# Reshaping a nanobody against a DUF2442 protein

The target was a DUF2442 domain-containing protein from Magnetospirillum sp. LM-5.

Target sequence: MCPQAVSEGDRAVAVSPAVRPATSWRIAAVRPLADYRIWVRFNDGREGVVDMADLVNSPEAGLFSSLTDTALFDRAFLLHGAVTWPNGLDLAPDALYDLLKGRTECRLSP

Starting nanobody, numbered sequentially along the chain: EVQLVESGGGVVQPGGSLRLSCVASRISLEHEIIAWYRQTPGNQRDWLATIMEDGGTVYADSVKGRFTVSRDNAKNTVYLQMNSLRPEDTALYYCRDLRHDYWGQGTLVTVSS

Structure prediction before any mutation:
């Protein structure tokens, strides 16, 4: 009889999400760097450098090709924990968080 | 309810000028990030210009030197001054509050002889 009270309620409480996983991947700071890179720090202290050069210079960049303009690129800021640019482009912060797991640098590709 | 309302569109000859207004109700624009876009039928909205919370401005290459964005806090209004207009500038023009993702309804600009 595997069942019963072991099931859910007590387990959820025992695993209490004191660490807020849904918010740890939100970005708390961003700084544009040279050569189409950004430095980011997440709410839980993870940080690293995201190299966007391949993405923004690719023929497949789509709207990201606009970021080749360094006057636009250097204006990166944060909205709701996501790196955002003044033209409304943004990067998914949870994806960046995963890419920087165990690393201090990642490179975005088209 | 927060509203952004664009106005100032109309018909103008090539080489002419127009000034568009984006007026806000129920939100102050003073520290907001306000962007202008335009859209032609069947296409995505194209970003044109943004005024940042600190008053700094950035422009798309297609309009740099011809368009100027500014803010008048006393009137709670952001402006887009459009000079040297071309037929390809014909579009529906929108303002957007990036921080809250509010859009106006649009104002039509037609550039034709």

All structures and effects on binding here are a prediction model's judgments, not measurements.

## The CDRs around target Arg75, Phe77 and Leu79

The first candidate changed the binder by Ile33Leu + Gly56Val + Val58Phe. Ile33 had rested on target Phe77, Gly56 had grazed target Arg75, and Val58 had met target Leu72, Arg75 and Pro86. The combination was predicted to bind more tightly and became the working design. In a shifted pose, Leu33 still met Phe77, Val56 leaned on Arg75, and Phe58 also reached target Ala71. Fuller coverage of this helix may have helped, though no change was tested alone.

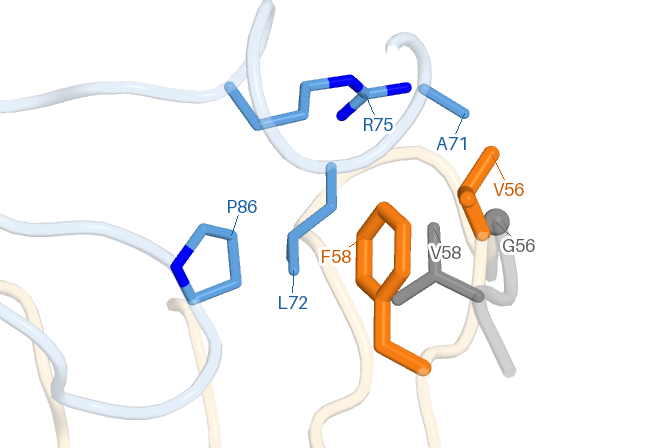
Val58Phe and Gly56Val beside target Ala71, Leu72, Arg75 and Pro86, with old side chains gray, new ones orange and target residues blue. These views use one predicted model apiece and draw its polar contacts as dashes; the text counts only contacts that most of the models share.

Next came Leu33Tyr + Met52Leu + Asp101Ser. Leu33 had touched target Phe77, Met52 had lain against target Arg75 and Pro86, and Asp101 had met target Leu79 and hydrogen-bonded to target His80. This candidate scored below the working design. Tyr33 and Leu52 kept their predecessors' partners, but Ser101 hardly reached the target, making it a plausible cause.

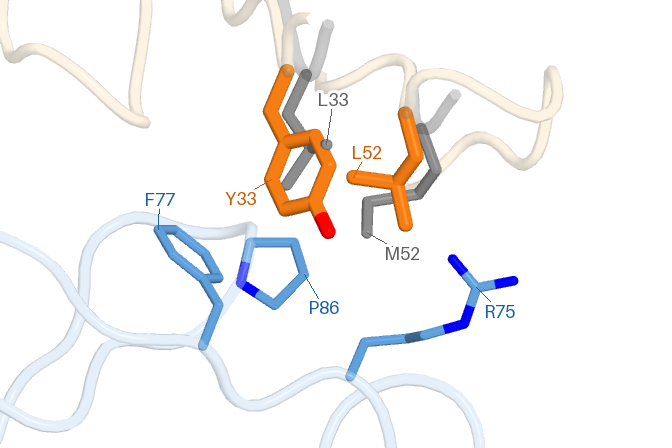
Met52Leu and Leu33Tyr with target Arg75, Phe77 and Pro86.

In CDR3, Arg96Ile + Leu98Asp + Arg99Lys replaced two arginines that skimmed target Leu79 and a leucine seated against target Phe77 and Pro86. The modelled interface deteriorated. The pose moved and Lys99 found Phe77, but Asp98 lost the leucine's contacts, perhaps because a carboxylate suits that nonpolar patch poorly.

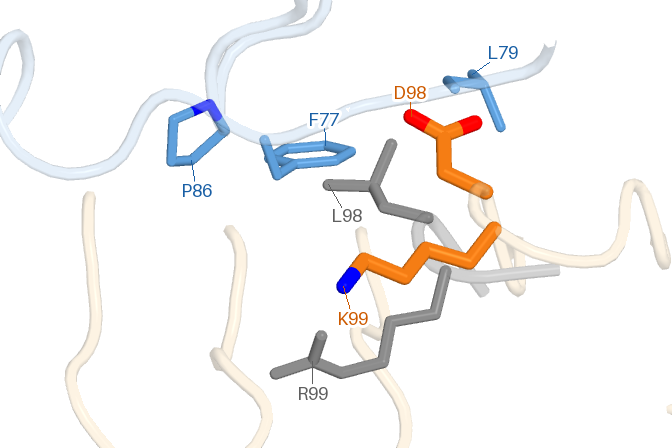
Leu98Asp and Arg99Lys with target Phe77, Leu79 and Pro86.

Arg99Tyr alone replaced a side chain that only brushed target Leu79. It brought a predicted gain and was carried forward. Tyr99 settled against target Phe77, taking over that contact from binder Leu98. An uncharged ring probably suited the phenylalanine better than a flexible, charged chain.

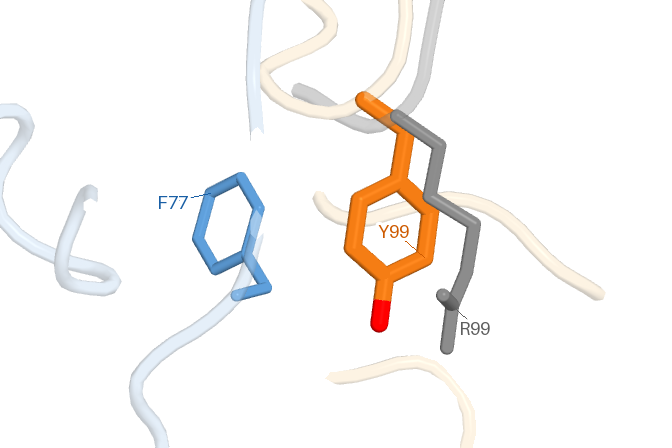
Arg99Tyr beside target Phe77.

Asp101Arg reversed the charge of the residue touching target Leu79 and hydrogen-bonding to target His80. The candidate was predicted to bind more weakly. Arg101 made only glancing contact with either, which apparently outweighed a hydrogen bond gained between binder Tyr37 and the backbone of target Asn87.

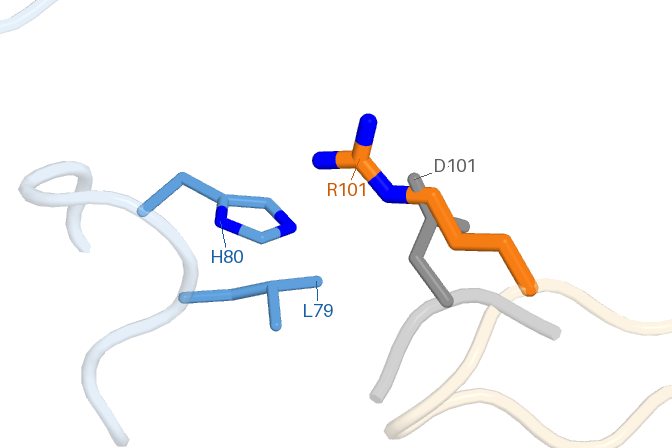
Asp101Arg with target Leu79 and His80.

## Target Pro86 and its surroundings

Thr50Asp altered a CDR2 residue that sat against target Pro86 and hydrogen-bonded to its backbone. The predicted loss was large, and the binder could no longer be placed reliably. A likely reason is that charged aspartate cannot donate a hydrogen bond to a backbone carbonyl as a hydroxyl can.

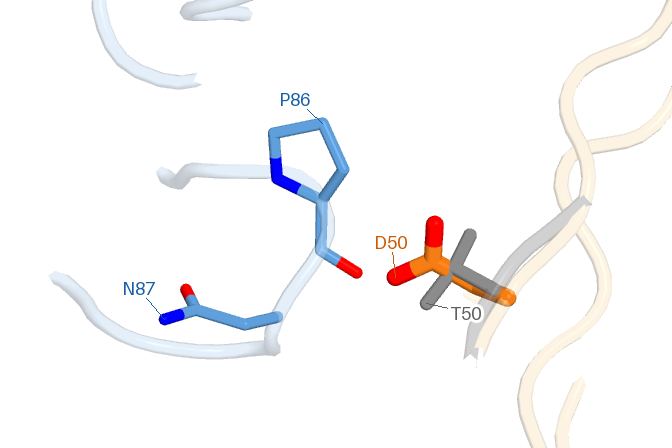
Thr50Asp, laid onto the earlier design's pose, with target Pro86 and Asn87.

Leu33Val shortened a CDR1 side chain then touching target Phe77 and Pro86. It scored about level with the working design, which kept leucine. Val33 had no lasting contact, but binder Leu98 returned to Phe77, possibly compensating.

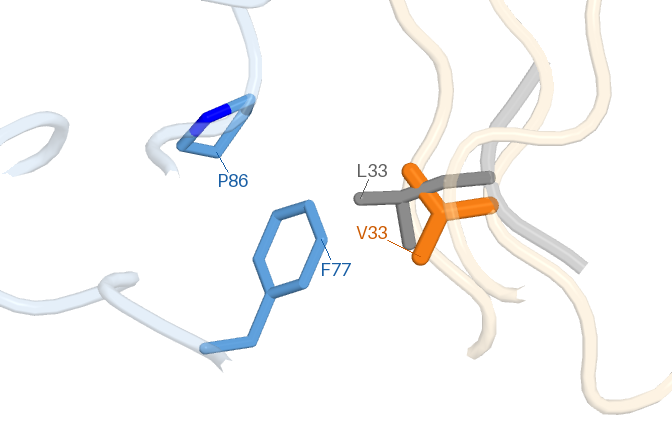
Leu33Val with target Phe77 and Pro86.

Val56Trp enlarged the residue resting on target Arg75. The result was a predicted loss. Trp56 kept Arg75 and added target Ala71, so the contacts alone did not explain it.

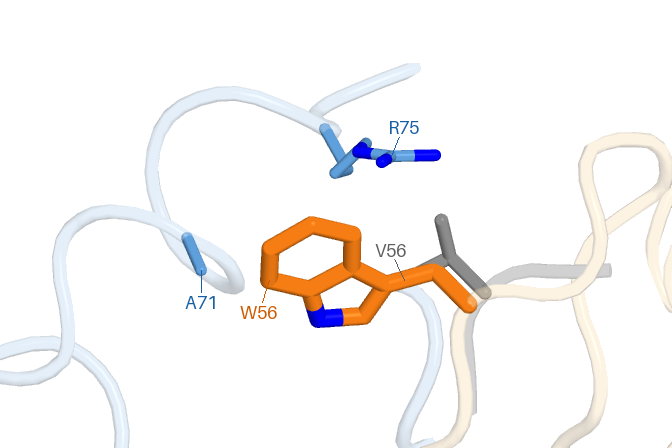
Val56Trp beside target Ala71 and Arg75.

Tyr99Leu exchanged the ring against target Phe77 for an aliphatic chain. Predicted binding was essentially unchanged, and tyrosine stayed. Leu99 also met Phe77, joined by binder Leu98, suggesting that nonpolar contact mattered more than aromaticity.

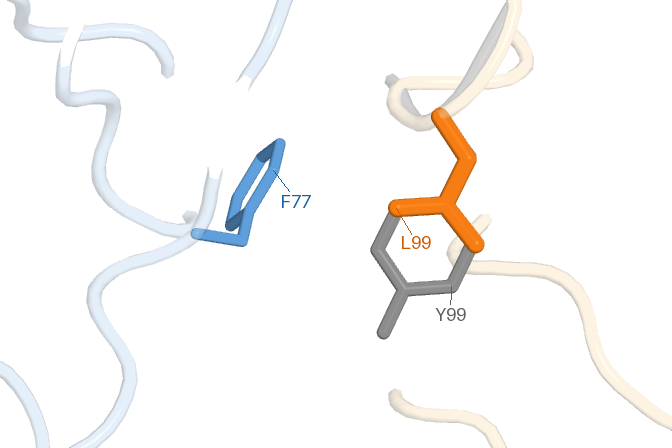
Tyr99Leu beside target Phe77.

## CDR2 between the target's helix and loop

Phe58Tyr added a hydroxyl to the ring spanning target Ala71, Leu72, Arg75 and Pro86. The modelled interface deteriorated sharply. Tyr58 held only Leu72 and Pro86, while binder Val56 left Arg75 and binder Asp101 lost its hydrogen bond. There may have been no room for a polar tip against the helix.

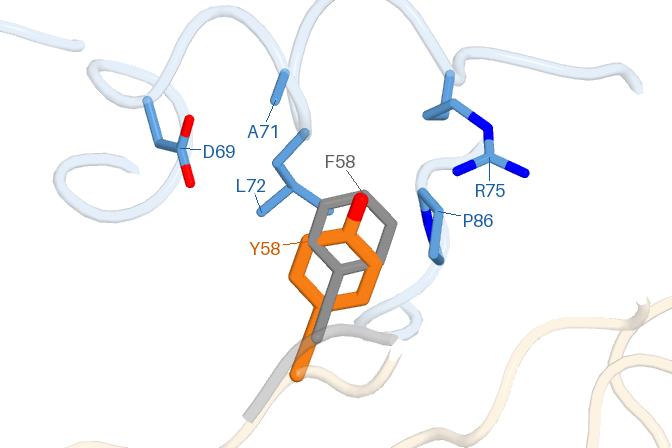
Phe58Tyr with target Asp69, Ala71, Leu72, Arg75 and Pro86.

Met52Glu put an acid where methionine had lain across target Arg75 and Pro86. It scored far below the working design. Glu52 formed a salt bridge with Arg75 but gave up Pro86, and binder Asp101 came away from target Leu79 and His80. The charge pair probably could not repay the lost nonpolar contact.

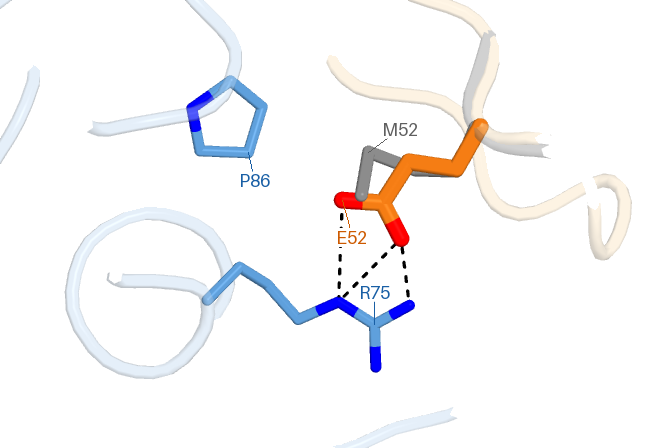
Met52Glu with target Arg75 and Pro86, the old binder laid onto the new pose.

Thr50Val swapped a hydroxyl for a methyl on the residue that touched target Pro86 and hydrogen-bonded to its backbone. This candidate was predicted to bind much more weakly. Val50 still touched Pro86 but could not make the bond; binder Phe58 also lost Pro86, and Asp101 its hydrogen bond. Since valine and threonine are similarly shaped, the missing hydroxyl was the likely cause.

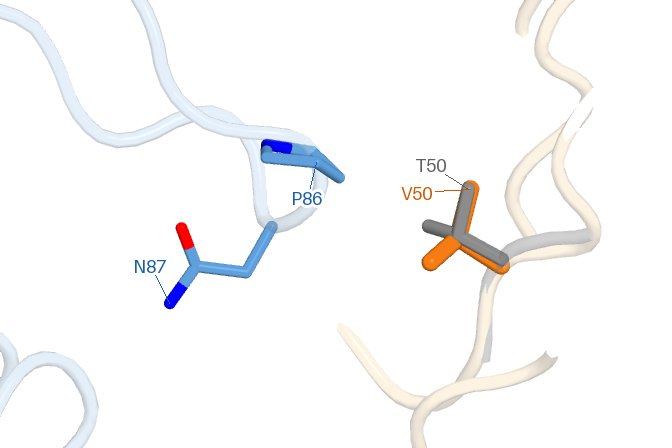
Thr50Val with target Pro86 and Asn87.

## From target Leu79 and His80 across to Arg75

Leu98Lys placed a positive charge where leucine had touched target Pro86. A large predicted loss followed. Lys98 merely skimmed target Leu79, Thr84, Pro86 and Gly88, and binder Asp101 lost its hold. Together with the earlier candidate containing Asp98, this suggested that the position favors a nonpolar side chain over either charge.

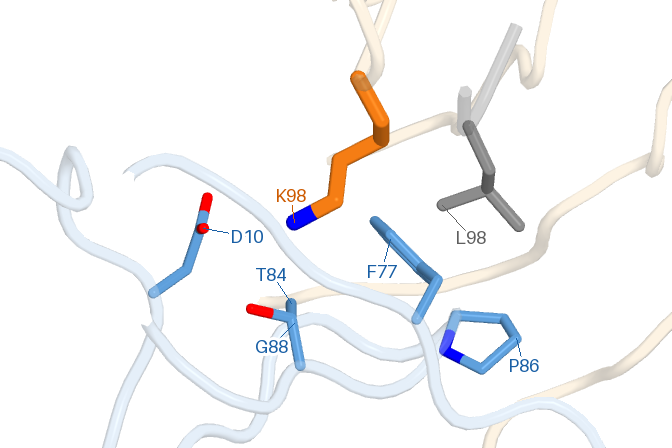
Leu98Lys with target Asp10, Phe77, Thr84, Pro86 and Gly88.

Leu33Ile + Phe58Val + Asp101Asn restored two starting residues and neutralized an acid. On the target, Leu33 had touched Phe77 and Pro86, Phe58 the helix and Pro86, and Asp101 Leu79 and His80. The candidate scored far below the working design. Val58 missed target Ala71 and Arg75, Asn101 had no stable partner, and binder Asp54 lost its salt bridge to Arg75. Thinner contact at both ends of the site probably contributed, though the changes could not be separated.

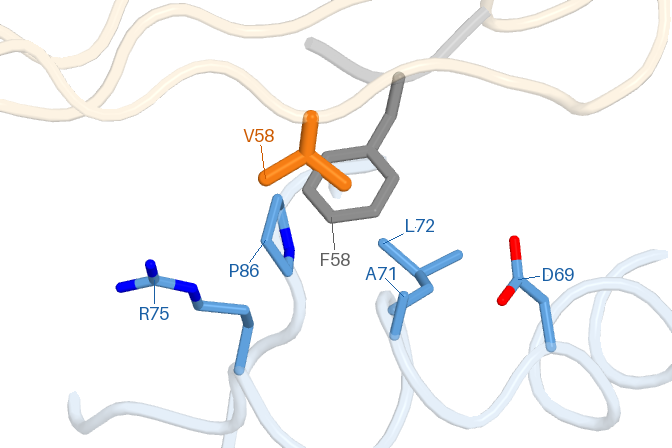
Phe58Val with target Asp69, Ala71, Leu72, Arg75 and Pro86.

Asp101His put a ring in place of the acid that met target Leu79 and hydrogen-bonded to target His80. The modelled interface deteriorated. His101 touched both residues but made no hydrogen bond to His80. Every replacement tried here lacked that bond, which suggests it mattered.

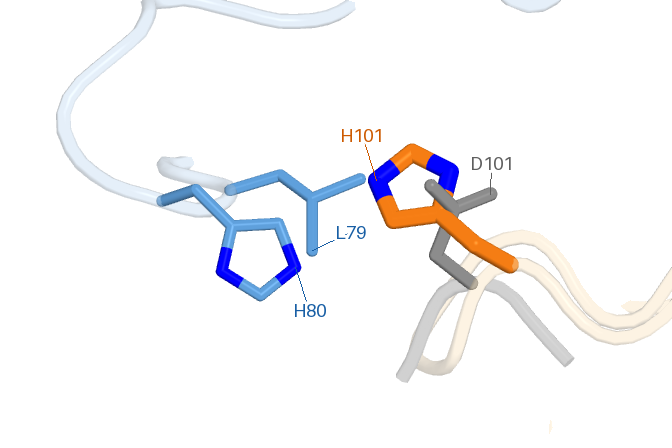
Asp101His with target Leu79 and His80.

Thr50Ser removed a methyl from the residue lying against target Pro86 and bonding to its backbone. The candidate was predicted to bind more tightly and became the working design. Ser50 kept the hydrogen bond without pressing on the proline, while binder Leu98 gained contact with target Gly88 and binder Asp101 nestled against target His80. The smaller side chain may have let the surfaces settle together.

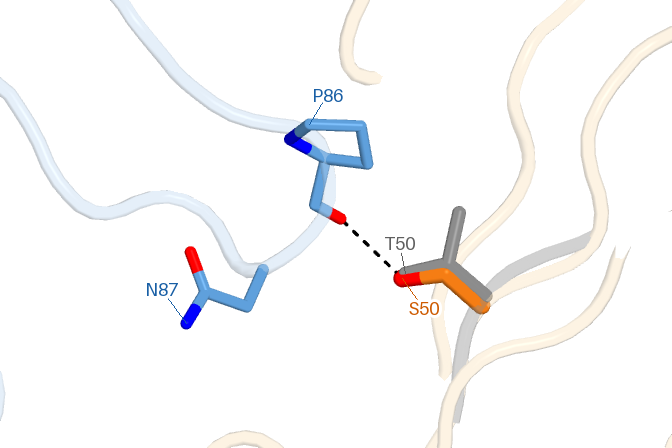
Thr50Ser with target Pro86 and Asn87.

Val56Gln + Tyr99Asn + His100Phe changed residues that had, respectively, rested on target Arg75, rested on target Phe77 and grazed target Leu79. The predicted loss was large. In a shifted pose, Gln56 hydrogen-bonded to Arg75 and binder Glu53 formed a salt bridge with it, but Asn99 left Phe77 and Phe100 stayed peripheral. The new polar contacts seemingly did not make up for the lost nonpolar ones, though no single change could be blamed.

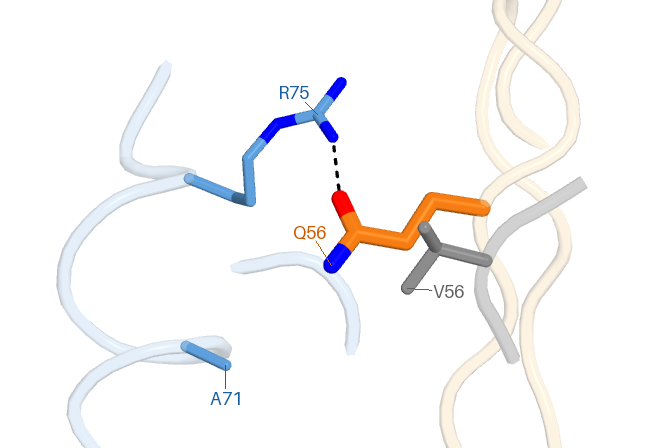
Val56Gln beside target Ala71 and Arg75.

## The whole interface

The best design carried Ile33Leu + Thr50Ser + Gly56Val + Val58Phe + Arg99Tyr. It had a confidently modelled interface and was predicted to bind much more tightly than the starting nanobody.

Final sequence: EVQLVESGGGVVQPGGSLRLSCVASRISLEHELIAWYRQTPGNQRDWLASIMEDGVTFYADSVKGRFTVSRDNAKNTVYLQMNSLRPEDTALYYCRDLYHDYWGQGTLVTVSS

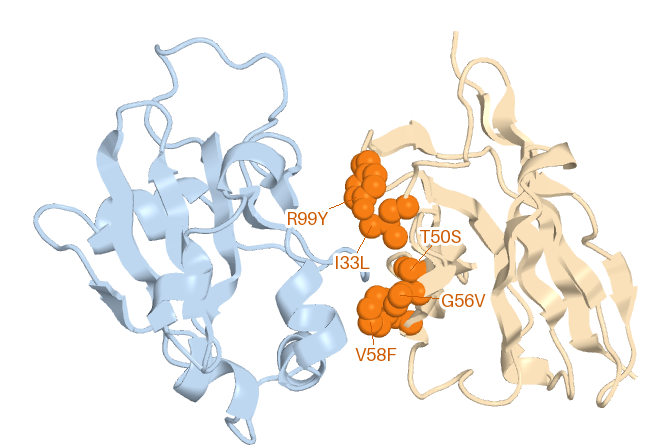
The final complex, with the target pale blue, the binder pale orange and side chains that differ from the start as orange spheres.

Against this target, the predictions favor a largely nonpolar surface with well-placed hydrogen bonds. Binder position 50 does best with a small hydroxyl side chain, serine ahead of threonine, for the backbone of target Pro86. Position 101 does best with aspartate for target His80. The target's helix and Pro86 are best covered by binder Phe58 and Met52, with a modest Val56 alongside and Asp54 pairing with target Arg75. Around target Phe77 and Pro86, the favored binder residues are leucine at 98 and tyrosine or leucine at 99, while 33 accepts leucine or valine.

The predictions argue against charge at 50, 52 or 98, losing the hydroxyl at 50, adding one to the ring at 58, tryptophan at 56, and replacing Asp101. New polar links to target Arg75 were not favored when nonpolar contact was lost along the way.